# Tuning a nanobody against the surfactin synthase thioesterase subunit

Target, the surfactin synthase thioesterase subunit from Bacillales: MREIKLFCLPYAGGSATAIYGRWKKYLHPQIECFPIELAGRGHRFAEPLYTTWKHAVEELFDLVKPHLDGSPVAFFGYSMGSILAFELAHKMKDWNEQDPVHLFLAARAAPNRQRNRPNIHHLPDRAFLDEVMKMGGTPEEILKHQELLHLFLPVLRADFKMTETYECPAKKVELHCDLSALGGVEDRISREDLLAWSSYTKGNTSVHLFDGSHFFIHEHTEGMIHLIHQKLLHPSLV

Starting nanobody, numbered sequentially along the chain: EVQLVESGGGLVQAGGSLRLSCVASGIILSLSWNAWYRQPPGNERDWVATIVADVKKYADSVKGRFTVSRDNAKNTLYLQMNSLEPEDTATYYCWDLDNNIWGQGTLVTVSS

Here is the predicted structure of the unmutated complex.
């Protein structure tokens, strides 16, 4: 059976293995899911955190590289993970001239769109967490306890710093894959912000909206798996 | 479906011990932040203990008396509670942070 390798990147503060591990039971057997775990979380909790997106992408590509054997490759990224997925796709093309067969970029405006909120990663702890709470996704139960804040806050701050300091570098080569941009209907990221990803590939870009706000991933697992199947698999298998 | 199910609660006299279990299905506990919380009667849920990778942390009120652990082969989170006090009376919940899933709770009652 021919396998397509799907590399999955998490949102800020998230563990790829925890989030995407549950996808493996829903994915078609022809798709092999590779959650790409960032340092400082999950089974890598004790490892030093990234402070720049550039070093993160370099280290994360070392995790991807051993799996690159000429098989078809796709990337799925969510929010922060969309930036990482996009940069990893370019890193792969620079390294072995392989285009991905598809990019799934969720909950993140294309890099040529103006960001719609100020940087917060420099704020004092309380102010930073207050701003993160406004975005959702961080349970209030963690925010009430200093012991938990000590464990969670550094990871979250490092991830926000990477996301907020990202400036898309000039690319030596163009991607030619099709791209699916995913968003929440109630999120602050507009359809136009998502469609702007079309400037970053010569392939076709489609926009897919799901009910919910920024963290629609948790409520639409089956819908997103269905989309992945439709884009990656032969129509007779879908 | 994703589910966390606690068990092991009951009535115990002060100074006694209990071991709570939380069995997960649909997720892999060893890949995530796991925690125990408790809700005393008439109060809000309050943090008890956390395990992530090999790191364990405890609320001050339970340090030295409670131990959190995980059996990866059984996909089960445990809370060993020793030297129980009446103030430990609560419904105990397990929680998986990365998936934001709570169990239904198990009642612990500590009599004086």
């Amino acid at each position: 059976m021919r396998e397509i390798k799907l590399f999955c990147l998490p949102y800020a503060g998230g563990s790829a293995t925890a989030i995407y591990g549950r996808w493996k039971k829903y994915l078609h057997p022809q798709i092999e899911c590779f959650p790409i775990e960032l340092a400082g979380r999950g089974h890598r909790f004790a490892e030093p955190l990234y402070t720049t997106w550039k070093h993160a992408v370099e280290e994360l590509f070392d995790l991807v590289k051993p799996h690159l054997d000429g098989s078809p490759v796709a990337f799925f990224g969510y929010s922060m993970g969309s930036i990482l997925a996009f940069e990893l796709a370019h890193k792969m093309k620079d390294w072995n001239e392989q285009d991905p067969v598809h990019l799934f970029l969720a909950a993140r405006a294309a890099p040529n769109r103006q960001r719609n909120r100020p940087n917060i990663h420099h704020l004092p702890d309380r102010a930073f967490l207050d701003e993160v709470m406004k975005m959702g996704g961080t349970p209030e139960e963690i925010l009430k306890h200093q012991e938990l804040l000590h464990l969670f806050l550094p990871v979250l701050r490092a991830d926000f710093k990477m996301t907020e300091t990202y400036e898309c570098p000039a690319k030596k080569v163009e991607l030619h894959c099709d791209l699916s941009a995913l968003g929440g209907v109630e999120d602050r990221i507009s359809r136009e912000d998502l469609l702007a990803w079309s400037s970053y590939t010569k392939g076709n870009t489609s926009v897919h909206l799901f009910d919910g706000s920024h963290f629609f991933i948790h409520e639409h697992t089956e819908g997103m798996i269905h989309l992945i199947h439709q884009k990656l698999l032969h129509p007779s298998l879908v | 479906e994703v589910q966390l199910v606690e068990s092991g609660g009951g009535l115990v006299q002060a100074g006694g011990s209990l071991r709570l279990s939380c069995v997960a299905s649909g997720i892999i506990l060893s890949l995530s932040w796991n925690a125990w919380y408790r809700q005393p009667p008439g109060n809000e849920r309050d943090w008890v203990a956390t395990i992530v990778a090999d790191v364990k942390k405890y609320a001050d009120s339970v340090k030295g008396r409670f131990t959190v652990s995980r059996d990866n082969a059984k996909n089960t989170l445990y809370l060993q509670m020793n030297s129980l006090e009446p103030e430990d009376t609560a419904t105990y919940y397990c929680w998986d942070l990365d998936n934001n899933i709570w169990g239904q709770g198990t009642l612990v009652t500590v009599s004086s």

All structures and binding outcomes here came from computed models, and none was measured.

## The CDR loops

Trial 1 was W33M+D98L, and the variant's predicted affinity declined. Binder W33 had rested against target L151 and F152, while binder D98 had touched target A18 and hydrogen bonded to the backbone of target S15. The variant could not be placed reliably on the target, so its contacts were unknown. Losing either the ring or the hydrogen bond could have mattered, and the starting design remained the current lead.

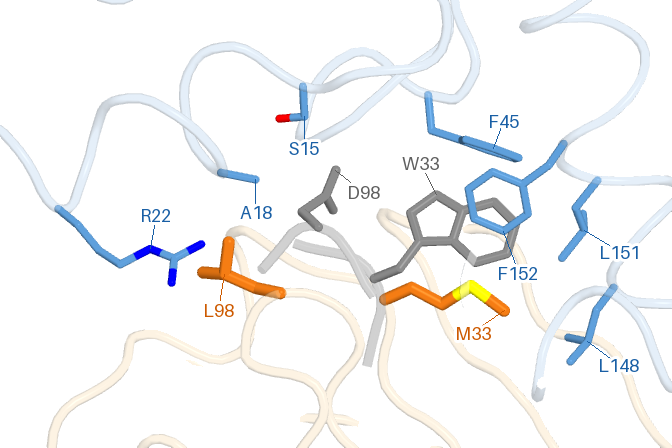
W33M+D98L near target S15, A18, L151 and F152, with old side chains in gray, new ones in orange and target residues in blue. In every panel, a dashed line is a polar contact in that particular model; some don't hold up in repeat predictions, and the text doesn't count them.

In trial 2, given D54E, the binder was expected to bind about as before. Neither acid made lasting contact with the target from this CDR2 position, so the extra length probably had nothing to reach. The swap was dropped.

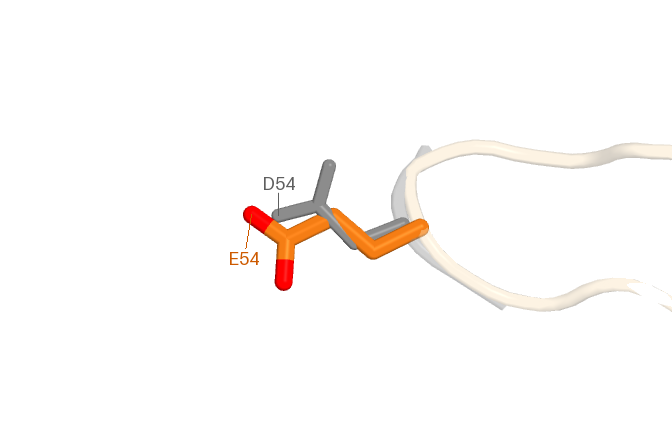
D54E, with no target residue near enough to draw.

Trial 3 was K56I+N99L, and relative to the current lead, predicted binding improved. In CDR3, N99 had only grazed target A18 and R22, whereas leucine settled against both, and binder N100 picked up target P139. Leucine suits alanine's methyl group and the hydrocarbon stem of arginine. Position 56 in CDR2 stayed clear of the target with either residue, making N99L the likelier contributor, though it was never tested alone. Both swaps entered the current lead.

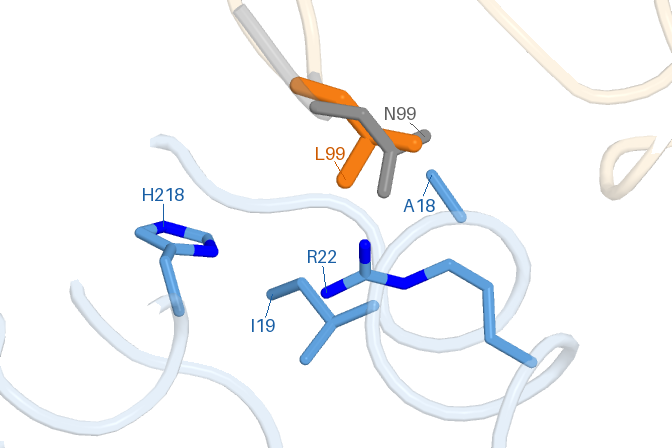
N99L beside target A18, I19, R22 and H218.

In trial 4, V55F+L97F made the binder a weaker predicted partner. Binder F55 added target L151 to valine's contact with target F45, and binder F97 added target P139 to leucine's contacts with target I142 and F152. Elsewhere, binder K57 gained target E147, but binder K63 lost its salt bridge to that residue and binder W95 left target E141. The extra bulk may have shifted the binder, and neither swap was kept.

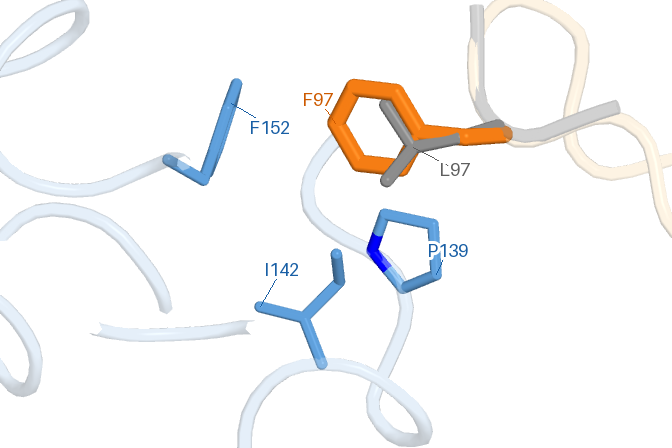
L97F against target P139, I142 and F152.

With Y58D+N100Q in trial 5, modelled recognition of the target deteriorated. Binder position 58 still only brushed target E147, and binder Q100 lay on target P139 as asparagine had. Binder W33, A53 and L97 even gained contacts, so packing did not explain the decline. An aspartate near a glutamate may have been unfavorable. The current lead stood.

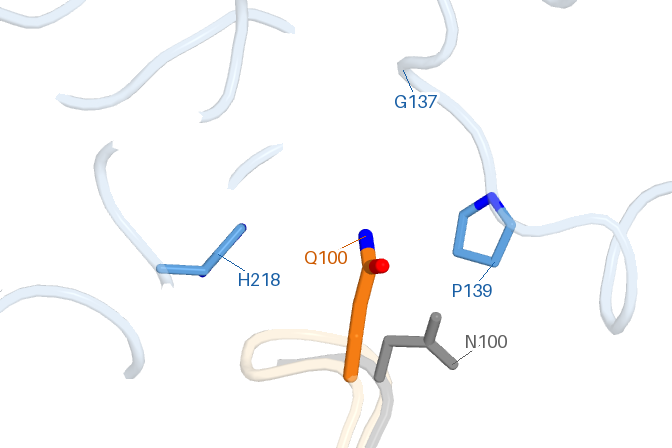
N100Q near target G137, P139 and H218.

## CDR1 and CDR2

In trial 6, the G26K form performed worse than the current lead in the predictions. This CDR1 glycine had skimmed target R22, and lysine brought a positive charge close to target K25. Repulsion was a plausible cause, as was the loss of glycine's backbone freedom. Glycine stayed.

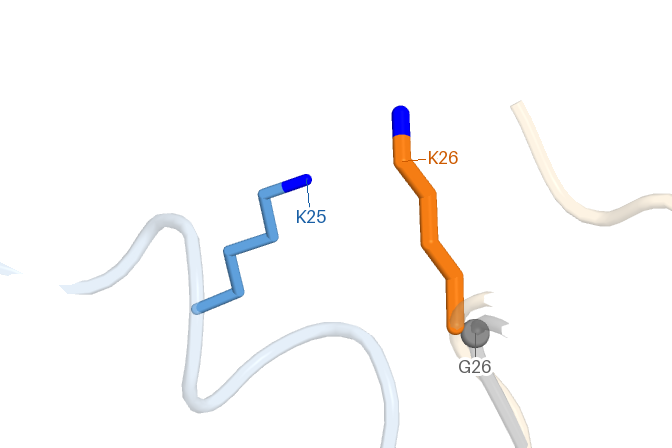
G26K next to target K25.

For trial 7, L31F+A53F, computed affinity fell. Binder L31 had contacted target T17 and H43 and made a backbone hydrogen bond to T17, of which phenylalanine kept only the T17 packing. Binder F53 pressed on target G42 and H43, where alanine had lightly touched those residues and F45. Binder W95 again lost target E141. Two new rings may have been too much for this patch, and both were discarded.

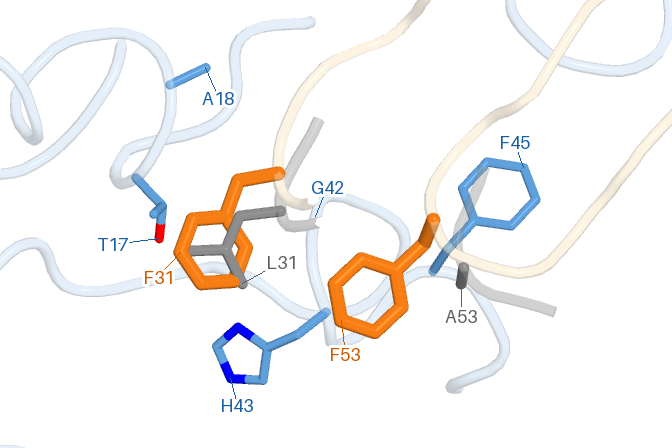
L31F+A53F around target T17, G42, H43 and F45.

Trial 8 gave the binder A53Q, and it was predicted to bind worse than the current lead. Glutamine hydrogen bonded to the backbone of target H43, F45 and A46 and leaned on F45, but the salt bridge from binder K63 to target E147 disappeared. Burying an amide costs it its bonds to water, so new hydrogen bonds need not bring a net gain. Together with trial 7, this suggested that position 53 preferred a small residue, and alanine was retained.

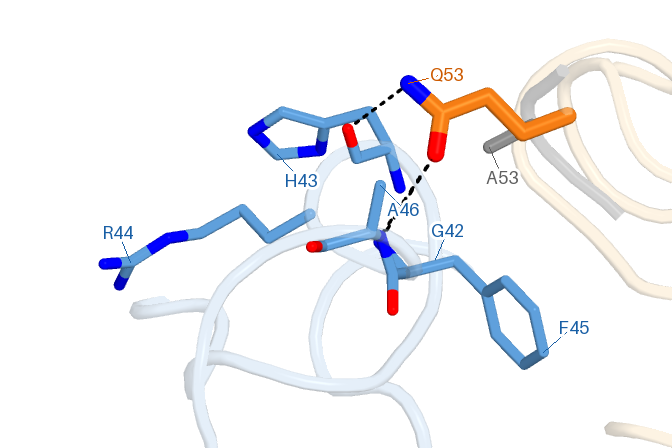
A53Q along the target loop from G42 to A46.

## The loop residues facing target T17, K25 and P139

Trial 9 was L31D+L97F, and predicted binding improved on the current lead. Binder D31 kept the packing on target T17 but gave up the backbone hydrogen bond and the contact with target H43. Binder F97 again spanned target P139, I142 and F152, a nonpolar patch well suited to an aromatic ring, this time with no losses elsewhere. That cast suspicion on V55F in trial 4, although neither trial isolated L97F and the aspartate may have helped here. Both swaps were carried forward.

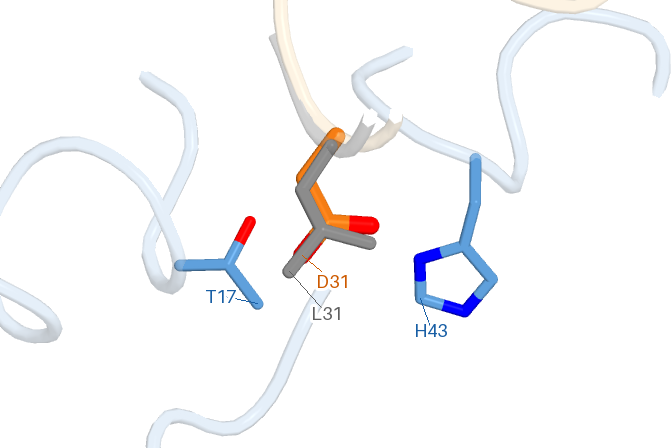
L31D near target T17 and H43.

In trial 10, G26S+N100T lowered the expected binding strength. Binder S26 made only glancing contact with target R22 and K25, and binder T100 largely lost asparagine's hold on target P139. Since serine is uncharged, any problem it shared with K26 was more likely the loss of glycine, but the weaker P139 contact could also have explained the result. Neither swap was adopted.

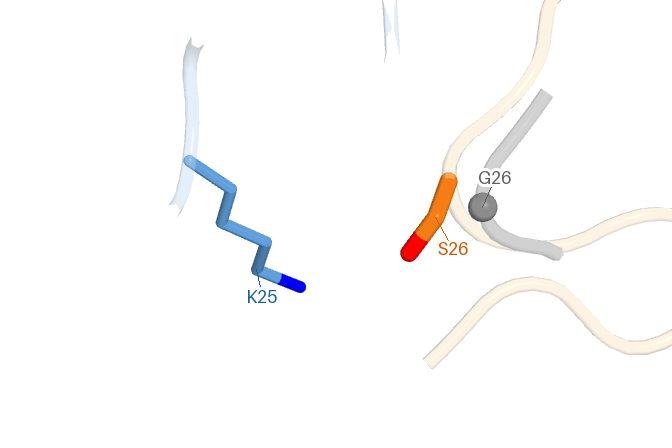
G26S beside target K25.

## The loop residues facing target F45 and A18

Once K57W was made in trial 11, predicted recognition deteriorated sharply. In CDR2, K57 had lain against target L151. Tryptophan kept that contact and reached target F45, while binder V55 lost its own contact with F45. The rigid ring apparently displaced a neighbor that already served that spot, so the flexible lysine stayed.

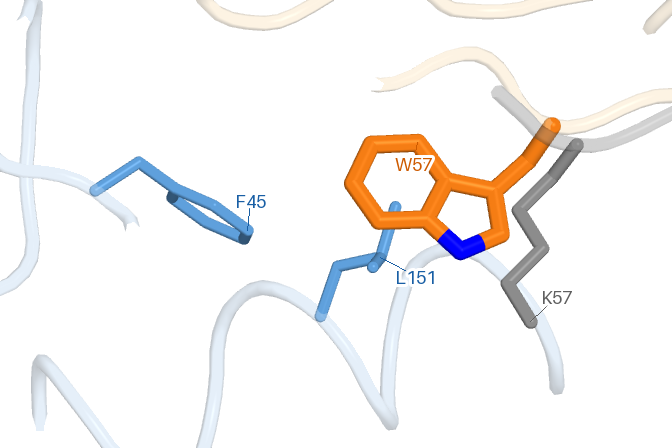
K57W with target F45 and L151.

In trial 12, the S32Y+D98L form fared far worse than the current lead in the models. Binder Y32 turned serine's faint contact with target A18 into real packing, and binder L98 added target I19 to aspartate's contact with A18. However, framework hydrogen bonds broke between binder Y37 and the backbone of target E141, and between binder D46 and target H145. Crowding around A18 may have tilted the nanobody away from those partners. The pair was rejected.

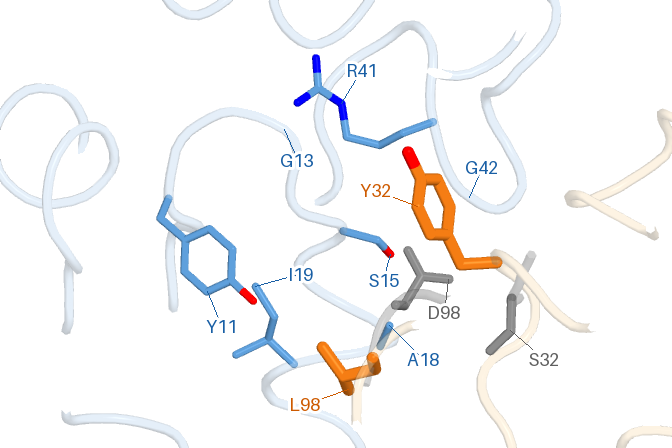
S32Y+D98L near target S15, A18, I19 and G42.

For D31P+F97H, trial 13, predicted affinity dropped steeply. Binder D31 had sat on target T17 and binder F97 on target P139, I142 and F152, but the variant gave no dependable binding arrangement to compare. Proline could have distorted CDR1, and the more polar histidine could have suited the nonpolar patch poorly. The current lead was unchanged.

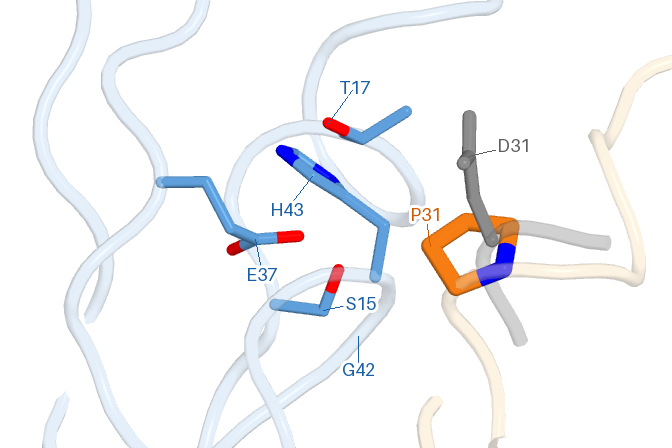
D31P near target S15, T17, G42 and H43.

Given I56L+L99F in trial 14, the binder was expected to bind much worse. Binder position 56 still made no steady contact. In the current lead, L99 only lightly touched target A18, I19, R22 and H218, and phenylalanine bore more firmly on I19 and R22. Meanwhile, binder Y37 lost its hydrogen bond to target E141, and binder W95 lost its packing there. The larger ring may have levered that region apart, and neither swap was kept.

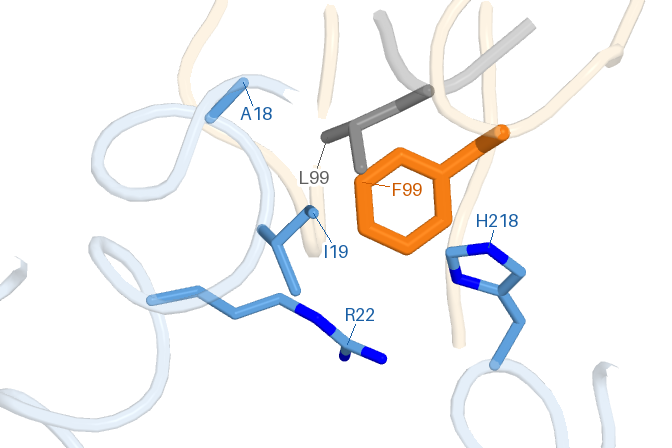
L99F among target A18, I19, R22 and H218.

Trial 15 was D98Y, and against the current lead, predicted binding improved. Aspartate had contacted just target A18. Tyrosine stretched across target G14, S15, A18 and G42 and hydrogen bonded to the G42 backbone. Binder D31 formed a backbone hydrogen bond to target T17, binder A53 settled on target H43, and binder W33 traded target L148 for F45. A flat ring with a polar tip probably suited this exposed backbone in a way leucine could not, though D98L had only been tried in pairs. The swap was kept.

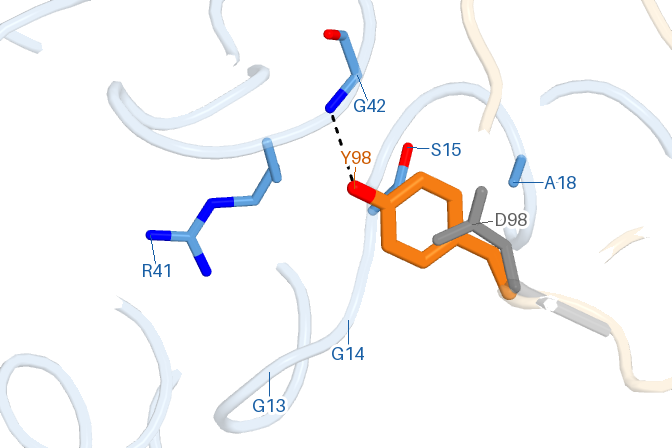
D98Y among target G14, S15, A18 and G42.

## The whole interface

The best design carried L31D+K56I+L97F+D98Y+N99L. It had a confidently modelled interface and was predicted to bind far better than the start.

Final sequence: EVQLVESGGGLVQAGGSLRLSCVASGIILSDSWNAWYRQPPGNERDWVATIVADVIKYADSVKGRFTVSRDNAKNTLYLQMNSLEPEDTATYYCWDFYLNIWGQGTLVTVSS

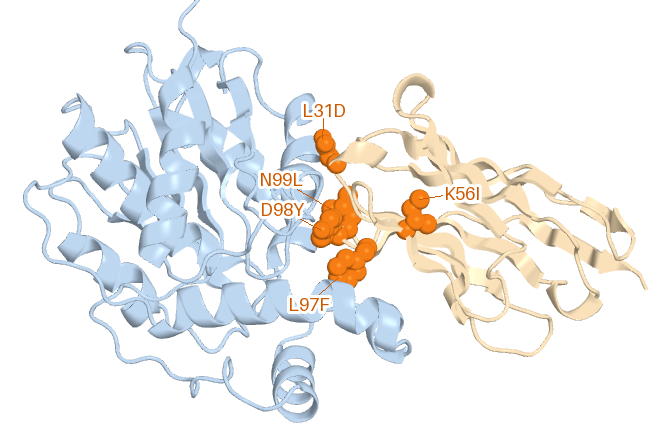
The final complex, with the target in pale blue, the binder in pale orange and side chains that differ from the start as orange spheres.

## What this target wants from a binder

The predictions favored nonpolar cover for target P139, I142, L148, L151 and F152, supplied by binder W33, W47, T50, W95, F97 and the stem of K57. Compact valines at binder positions 52 and 55 served target F45. Tyrosine at binder position 98 had the clearest support of any swap, offering the glycine-rich target loops both a ring and a hydrogen bond. Leucine at 99 and aspartate at 31 were favored only as members of pairs.

The models also favored preserving the polar framework contacts, from binder Y37 to target E141, binder E44 to target K144 and binder D46 to target H145. Both trials that broke the Y37 bond had large predicted losses.

They disfavored glutamine at binder position 53, tryptophan at 57 and lysine at 26 near target K25. Paired swaps also argued, less directly, against aromatics at binder positions 31, 32, 53, 55 and 99 and against replacing W33 or N100. Added bulk tended to be favored only where the established contacts largely survived it.